# Interface substitutions in a minibinder against the phosphocarrier protein HPr

The binder covers a largely helical surface of HPr, a phosphocarrier protein from Chlamydiota. Exposed nonpolar side chains lie among polar and charged ones, and a strand borders the patch. The binder is a 92-residue helical minibinder. All structures and outcomes described here are computational predictions, and none has been checked by experiment.

Target sequence: MKIVKKVKVKNKFGLHIRPAAAIAKILQSKKSSVFFTYKNDTVNARSVMGILSLVIKKNSIISVSVEGVDAEITMKEVTEVLNKCFEEE

Starting binder: QNNYSGISPKLLVKIMLAFLDDLGKYSKEAKKLKKKAKKVLKDFKKTKDEKALEKFRKKYEGKILEFIFKLMEKGKDLDEIQKKLDKVLKEN

The two are predicted to dock like this:
Amino acid sequence: MKIVKKVKVKNKFGLHIRPAAAIAKILQSKKSSVFFTYKNDTVNARSVMGILSLVIKKNSIISVSVEGVDAEITMKEVTEVLNKCFEEE
Amino acid sequence: QNNYSGISPKLLVKIMLAFLDDLGKYSKEAKKLKKKAKKVLKDFKKTKDEKALEKFRKKYEGKILEFIFKLMEKGKDLDEIQKKLDKVLKEN
């Protein structure tokens, strides 16, 4: 099963270390492959360094691609991280 | 298997080095990895061998992530690492 969504990043300081690490933590227990695409750059979402290299700011819209047997729950949990403000919410 | 489009392996290793520069203050293992990251980047200046950079990233990215998770579990502040990271990203 493959799901692709455009998601607005609501993290207060963009996709910085904390939300990037939170995504990588979630994906440790998931089977689906996850990719983020922003401004024609695509990275594996399991790579914190890859996510950080995109320099995604608050309110940016990114494409999230999830493919695998657990794609629905994986997309939900990844999206929840992108909807959070981290630290001083 | 790590599909990156438009992102240089050199930038990714520089990002890893920014983490290791701070983490190396607290861990002998991170300090050793910091030296290895510096060497692979220095060698890249001469060889332009992106495969060596990618091998280094694939081999050690998981270990750096484990260090980050440990810091977050202890409630430690990541602001200094983020500032170093922001400088690296701004320069590239």
């Amino acid at each position: 099963m493959k799901i692709v969504k455009k998601v607005k990043v609501k993290n207060k300081f963009g996709l910085h270390i904390r939300p990037a690490a939170a995504i990588a933590k979630i994906l440790q227990s998931k089977k689906s492959s996850v990719f983020f695409t922003y401004k024609n750059d695509t990275v594996n979402a399991r790579s914190v360094m890859g996510i950080l290299s995109l320099v995604i700011k608050k309110n940016s819209i990114i494409s999230v691609s999830v493919e695998g047997v657990d794609a629905e729950i994986t997309m939900k949990e990844v999206t929840e991280v992108l909807n959070k403000c981290f630290e001083e919410e | 298997q790590n599909n990156y489009s438009g992102i240089s392996p050199k930038l990714l290793v520089k990002i890893m080095l920014a983490f290791l520069d701070d983490l190396g203050k607290y861990s002998k293992e991170a300090k050793k990895l910091k030296k290895k990251a510096k060497k692979v980047l220095k060698d890249f200046k001469k060889t332009k061998d992106e495969k060596a950079l990618e091998k280094f990233r694939k081999k050690y990215e998981g270990k750096i992530l484990e260090f980050i998770f440990k810091l977050m579990e202890k409630g430690k502040d990541l602001d200094e690492i983020q500032k170093k990271l922001d400088k690296v990203l701004k320069e590239n």

Initially, binder helix 1 lies against target Ile17, Met49, Leu52 and Ser53. Helix 3 spans target Ser47 to Met49 and the face running from Ala21 to Gln28, while helix 4 meets target Ile17, Leu52 and Val55. The binder's N-terminal loop pairs with the strand at target Thr42. Each mutant is built on, and compared with, the best design so far, termed the baseline. Substitutions always refer to the binder.

## The helical face around target Met49 and Ala21

For Glu61→Gln + Glu66→Asn + Met72→Glu, predicted binding to the target is much lower. Binder Gln61 keeps the hydrogen bond to target Ser47 and still rests against Met49, and position 66 has no stable partner in either form. Binder Met72 lies against target Ala21, whereas Glu72 only grazes Ala21 and Arg18. Losing this nonpolar contact may contribute, but the mutant does not separate the three effects.

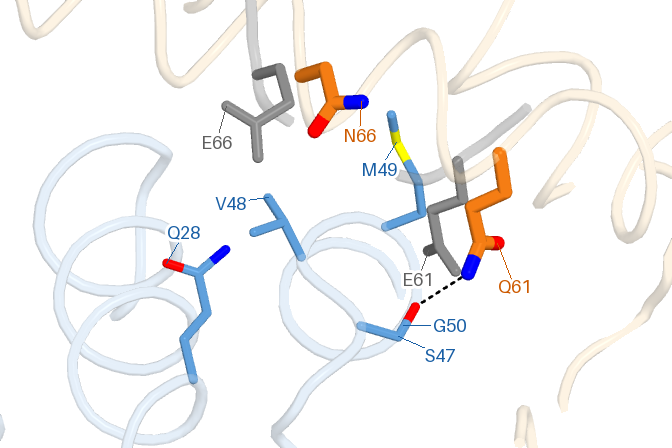
Glu61→Gln and Glu66→Asn near target Gln28, Ser47 and Met49, with old side chains in gray, new ones in orange and target residues in blue. Only one of the repeated predictions is pictured each time, with dashes for its possible hydrogen bonds; the text counts only contacts that most of the models share.

Binding after Asn3→Arg + Phe19→Tyr is predicted to be sharply reduced. In the baseline, binder Asn3 touches target Phe35, and binder Phe19 sits among target Ile17, Met49 and Leu52. The mutant cannot be placed reliably on the target. A tyrosine hydroxyl would plausibly be costly to bury among these nonpolar residues, although the arginine may share the blame.

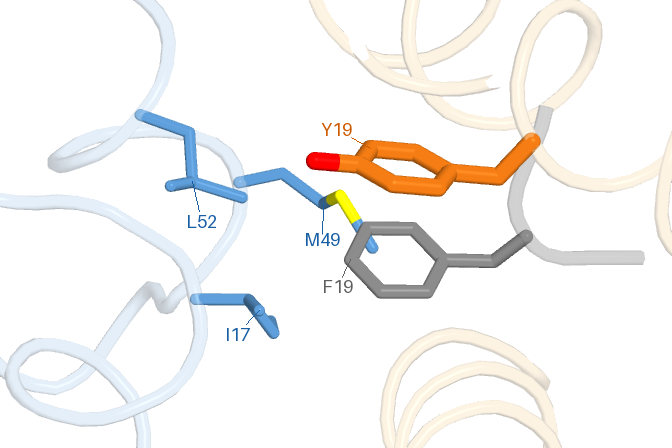
Phe19→Tyr with target Ile17, Met49 and Leu52.

Given Gly6→Asn + Glu61→Leu + Phe69→Tyr, binding is expected to diminish. The binder adopts another orientation: its residue 61 moves from target Ser47 and Met49 to Ile17, and residue 69 leaves the Ala21 face for target Leu52 and Val55. Residue 6 skims target Arg18 instead of Asp41. Leucine cannot make the glutamate's hydrogen bond, which is one possible reason for the shift.

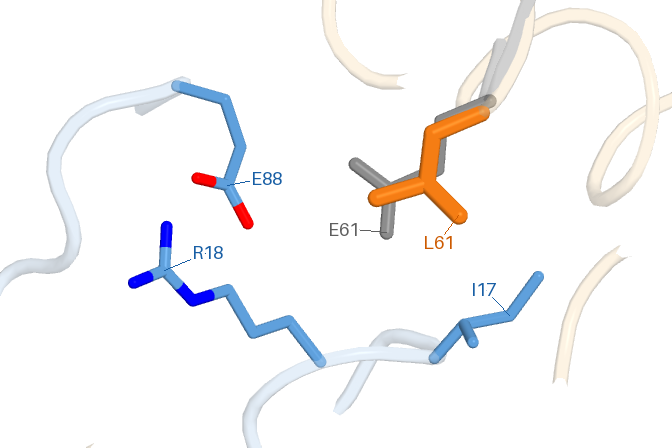
Glu61→Leu near target Ile17, Arg18 and Glu88, with the old binder superimposed on the new pose.

Modelled engagement of the target by the Met72→Glu mutant weakens. Packing against target Ala21 again gives way to glancing contact with Ala21 and Arg18, and binder Asp79 now approaches the like-charged target Glu88. A carboxylate appears to be a poor partner for alanine's methyl group, even with an arginine nearby. The loss is smaller than in the first mutant, suggesting that Glu61→Gln, Glu66→Asn or both add a penalty there.

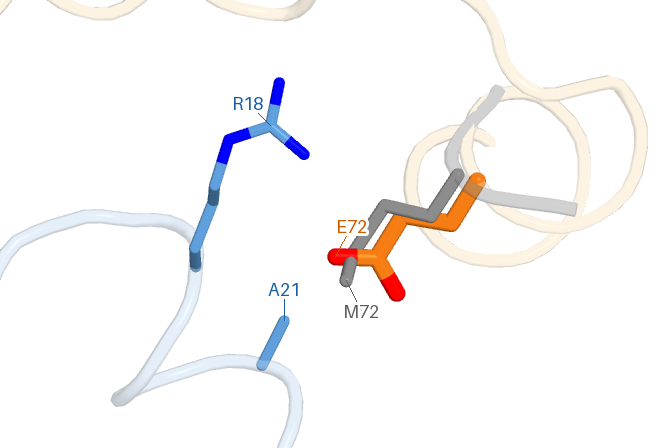
Met72→Glu with target Arg18 and Ala21.

## The strand edge and the adjoining nonpolar patch

For Ile7→Lys + Leu89→Ala, computed binding is about steady. Binder Ile7 simply rests on target Asp41, whereas Lys7 forms a salt bridge with it and also reaches Ser53 and Leu54. Binder Ala89 touches target Ser53 in place of Leu52 and Val55. Elsewhere, gains such as a hydrogen bond from binder Arg57 to target Ser47 accompany the withdrawal of binder Phe69 from target Ala24 and Gln28. These changes may cancel, and the starting design remains the baseline.

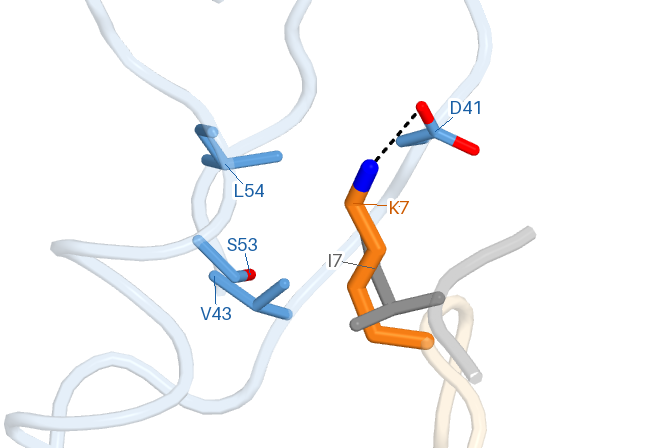
Ile7→Lys with target Asp41, Val43, Ser53 and Leu54.

After Met16→Leu, predicted binding is greatly reduced. Leucine still contacts target Met49, but binder Phe19 and Ile64 lose their hold on that residue, and binder Ile7 leaves target Asp41. The flexible, unbranched methionine probably lets its neighbours close around target Met49 in a way that branched leucine does not. Conserving hydrophobicity need not conserve fit.

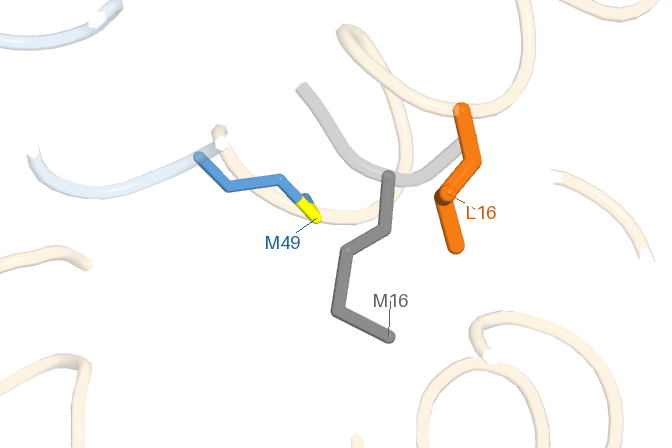
Met16→Leu with target Met49.

Given Ser5→Phe + Arg57→Val + Asp77→Arg, the expected binding improves, and this mutant becomes the baseline. Binder residue 5 keeps its main-chain hydrogen bond to target Thr42, while residues 57 and 77 give up faint contacts with target Ser47 and Arg18, respectively. Binder Asp79 gains a salt bridge to target Arg18 and binder Ile15 reaches target Leu52, though binder Glu61 and Phe69 lose some packing. The benefit may be indirect and cannot be assigned to one substitution.

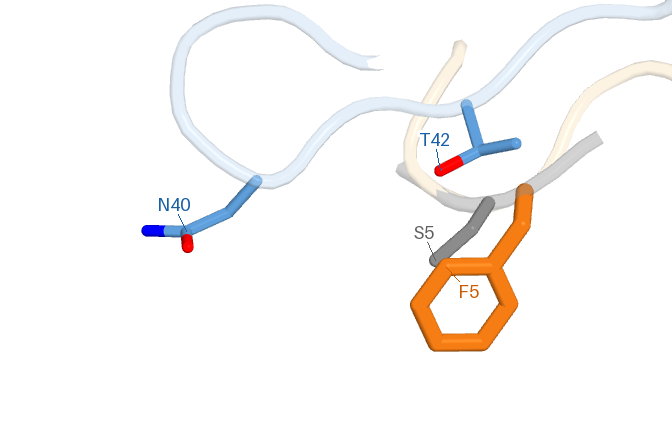
Ser5→Phe with target Asn40 and Thr42.

Engagement by the Met16→His + Leu65→Phe mutant is predicted to fall steeply. The binder docks differently, with its residue 16 moving from target Met49 to Ile17, and residue 65 from target Val48 to His16 and Leu52. Either a polar ring in the nonpolar cluster or extra bulk against target Val48 could disfavor the original arrangement.

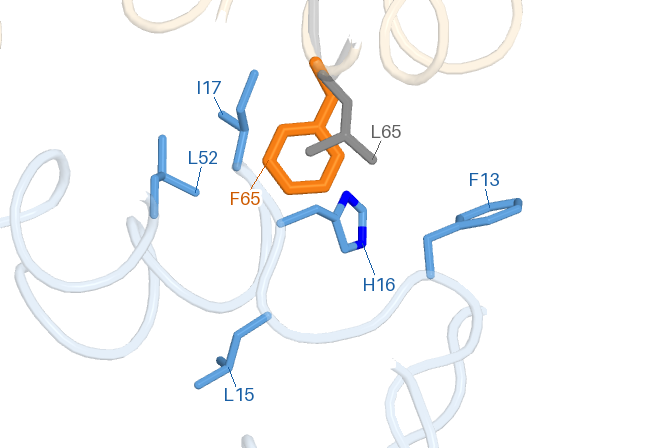
Leu65→Phe near target His16, Ile17 and Leu52, with the old binder superimposed on the new pose.

For Leu12→Ile + Ile15→Val + Gln82→Ser, modelled binding is far lower. In the baseline, binder Leu12 and Ile15 both touch target Met49, and Ile15 extends to target Leu52 and Ser53. Binder Gln82 hydrogen-bonds to the backbone of target Ile17. The mutant yields no dependable complex, perhaps because altered branching and shorter side chains loosen two helices' contacts at once.

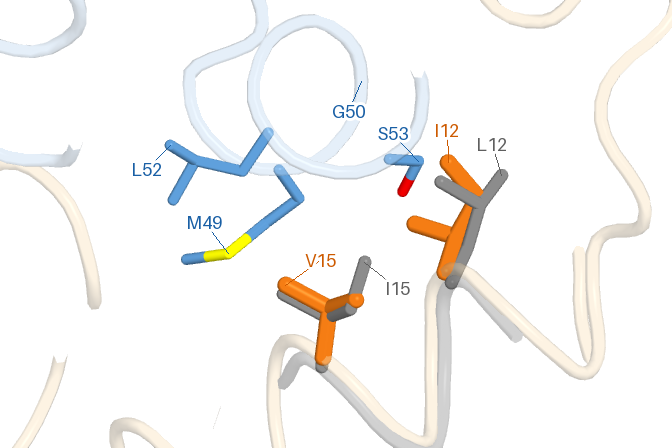
Ile15→Val and Leu12→Ile with target Met49, Gly50, Leu52 and Ser53.

Binding after Leu65→Ala is predicted to improve, and the substitution is carried forward. Alanine only brushes target Val48, against which the leucine rests. Binder Phe69 regains target Ala21 and releases Gln28, while binder Ile15 loses target Met49. The contacts alone do not explain the gain, but a smaller side chain may allow helix 3 to settle more favorably.

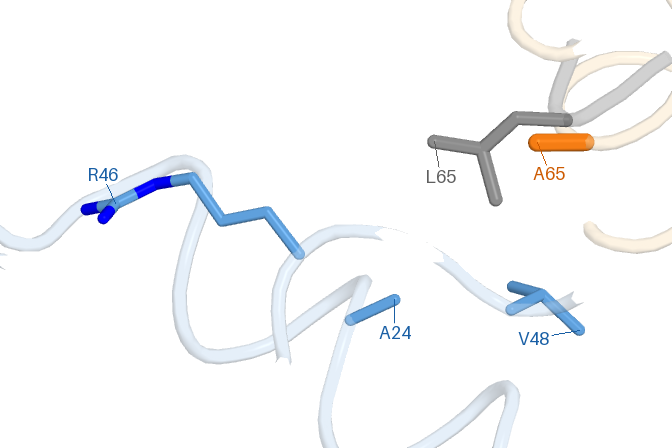
Leu65→Ala with target Ala24, Arg46 and Val48.

Given Leu12→Phe + Arg77→Met, binding is expected to diminish severely. Baseline Leu12 lies against target Met49, whereas binder Arg77 makes only marginal contact with target Arg18 and Glu88. The mutant's position on the target is uncertain. Crowding by the phenyl ring is a reasonable explanation, though the loss of charge at position 77 is not tested separately.

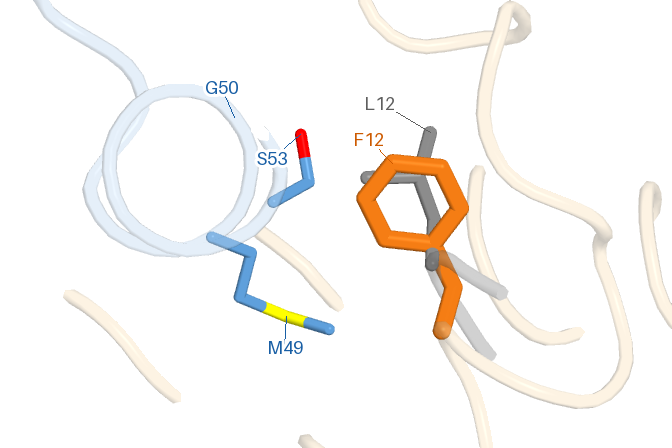
Leu12→Phe with target Met49, Gly50 and Ser53.

## The surface around target Leu52 and the polar rim

Computed engagement by the Asn2→Asp + Glu61→Met + Leu89→Met mutant drops sharply. In a rearranged complex, binder residue 61 trades its hydrogen bond to target Ser47 for contacts with Ile17, Arg18 and Glu88. Residue 89 moves from target Val55 to Ala24 and Lys25, and residue 2 loses a light touch on target Phe35. Both mutants with a nonpolar residue 61 thus change orientation, hinting that its hydrogen bond helps to set the register.

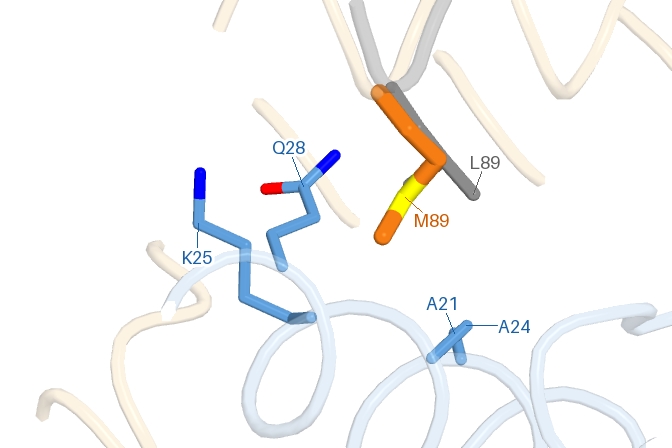
Leu89→Met near target Ala21, Ala24, Lys25 and Gln28, with the old binder superimposed on the new pose.

For Ile15→His, predicted binding is much lower. The isoleucine fits against target Leu52 and Ser53, and with histidine no well-defined binding mode emerges. Because the substitution is made alone, the loss belongs to position 15. A flat, polar imidazole presumably cannot reproduce the packing of the aliphatic side chain.

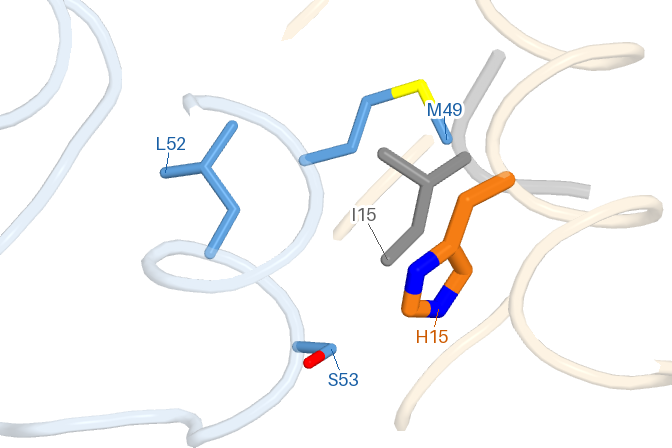
Ile15→His with target Met49, Leu52 and Ser53.

After Leu85→Val + Leu89→Asn, modelled binding is improved, and both substitutions enter the baseline. Binder Val85 keeps target Leu52 but no longer reaches Ile17. Binder Asn89 preserves the contact with target Val55 and adds a hydrogen bond to the backbone of Leu52. Farther away, binder Tyr4 and Leu11 meet target Val43 and Ser53, respectively, and binder Glu66 hydrogen-bonds to target Gln28. The amide's new bond is an attractive explanation, but neither substitution is isolated.

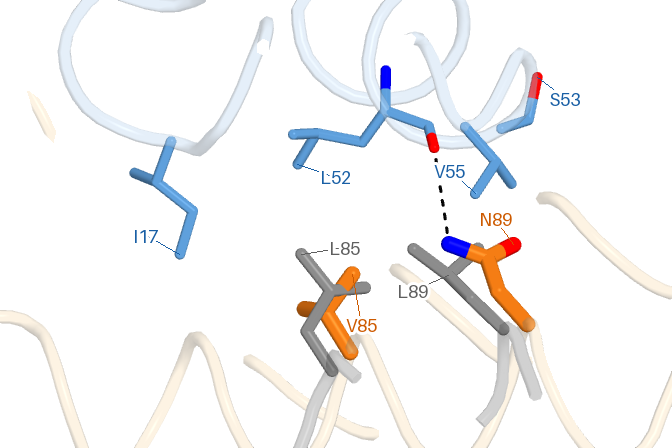
Leu89→Asn and Leu85→Val with target Ile17, Leu52, Ser53 and Val55.

Given Gln82→Thr, the expected binding is greatly diminished. The glutamine lies against target His16 and Ile17 and hydrogen-bonds to the latter's backbone. No trustworthy placement is found for the mutant. Threonine is also polar but is probably too short to span the gap, as serine would be in the earlier triple mutant.

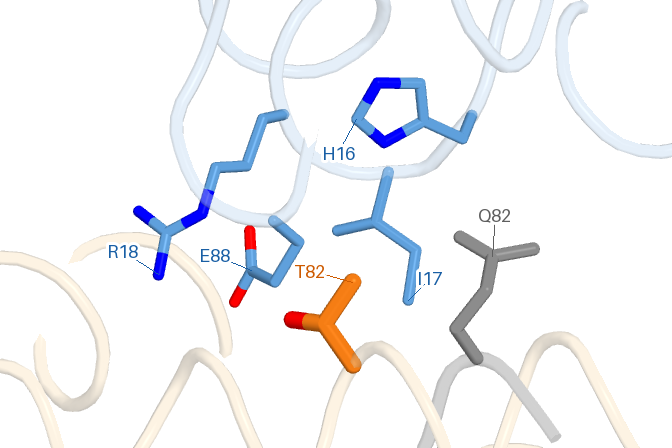
Gln82→Thr near target His16, Ile17, Arg18 and Glu88, with the mutant superimposed on the earlier design's pose.

Engagement by the Gln1→Leu + Asp79→Asn + Asn89→Asp mutant is predicted to weaken drastically. Baseline Gln1 scarcely meets target Phe35, and neutralizing binder Asp79 should relieve repulsion from target Glu88, yet the complex cannot be modelled with confidence. Suspicion falls on binder Asp89, whose carboxylate cannot donate a hydrogen bond to the target Leu52 backbone as an amide can. The other two substitutions are not excluded.

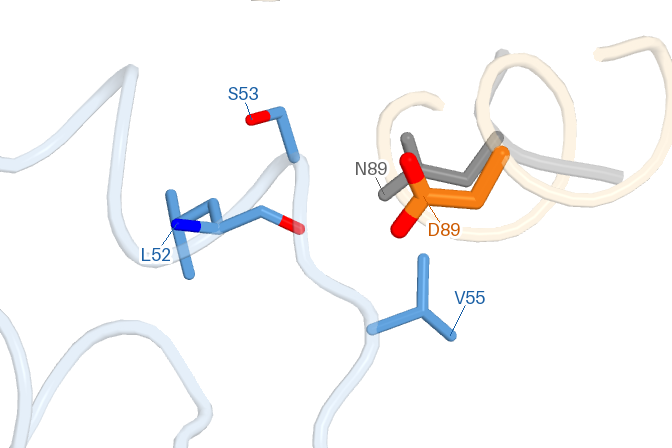
Asn89→Asp near target Leu52, Ser53 and Val55, with the mutant superimposed on the earlier design's pose.

For Glu66→His, computed binding is essentially unchanged. The hydrogen bond to target Gln28 disappears, and histidine finds no lasting partner. This peripheral bond appears to contribute little, possibly because water satisfies both groups about as well. The baseline keeps its glutamate.

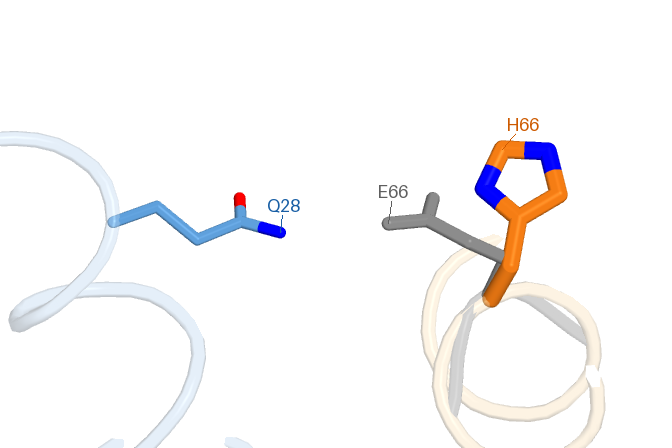
Glu66→His with target Gln28.

## The interface as a whole

The best design carries Ser5→Phe + Arg57→Val + Leu65→Ala + Asp77→Arg + Leu85→Val + Leu89→Asn. Its complex is modelled with confidence, and its predicted binding is far better than that of the starting design.

Final binder: QNNYFGISPKLLVKIMLAFLDDLGKYSKEAKKLKKKAKKVLKDFKKTKDEKALEKFVKKYEGKIAEFIFKLMEKGKRLDEIQKKVDKVNKEN

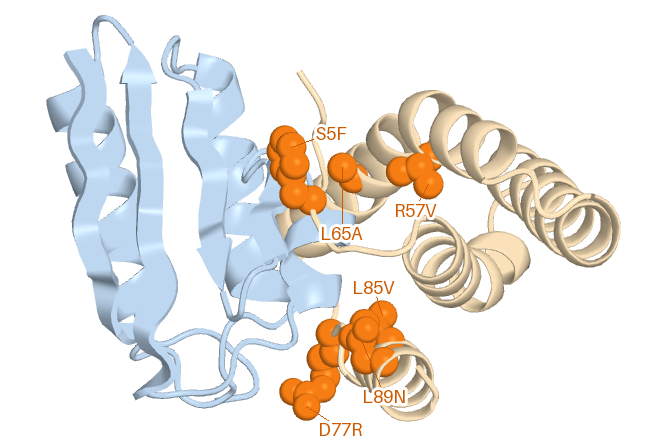
The whole final complex, with the target in pale blue, the binder in pale orange and side chains that differ from the start as orange spheres.

The predictions favor a closely fitted nonpolar cluster over target Ile17, Met49, Leu52 and Ser53, supplied chiefly by binder Leu12, Ile15, Met16, Phe19 and Ile64. Single substitutions support methionine over leucine at position 16 and isoleucine over histidine at 15. Combined substitutions also caution against reshaping position 12 or adding a hydroxyl at 19. On helix 3, the favored pattern is a small alanine at 65, with Phe69 and a nonpolar Met72 covering target Ala21.

Around this core, the predictions favor polar groups that reach the target backbone: a long glutamine at binder position 82 for target Ile17 and, less certainly, a neutral asparagine at 89 for target Leu52. The best design also retains the bond from binder Glu61 to target Ser47 and pairs its N-terminal main chain with target Thr42 and Asn44, while the bond to target Gln28 appears dispensable. The changes to avoid in the binder are polar rings or altered branching in the central cluster, a shortened residue 82, an acidic residue 72 and, on weaker evidence, an acidic residue 89 or a nonpolar residue 61.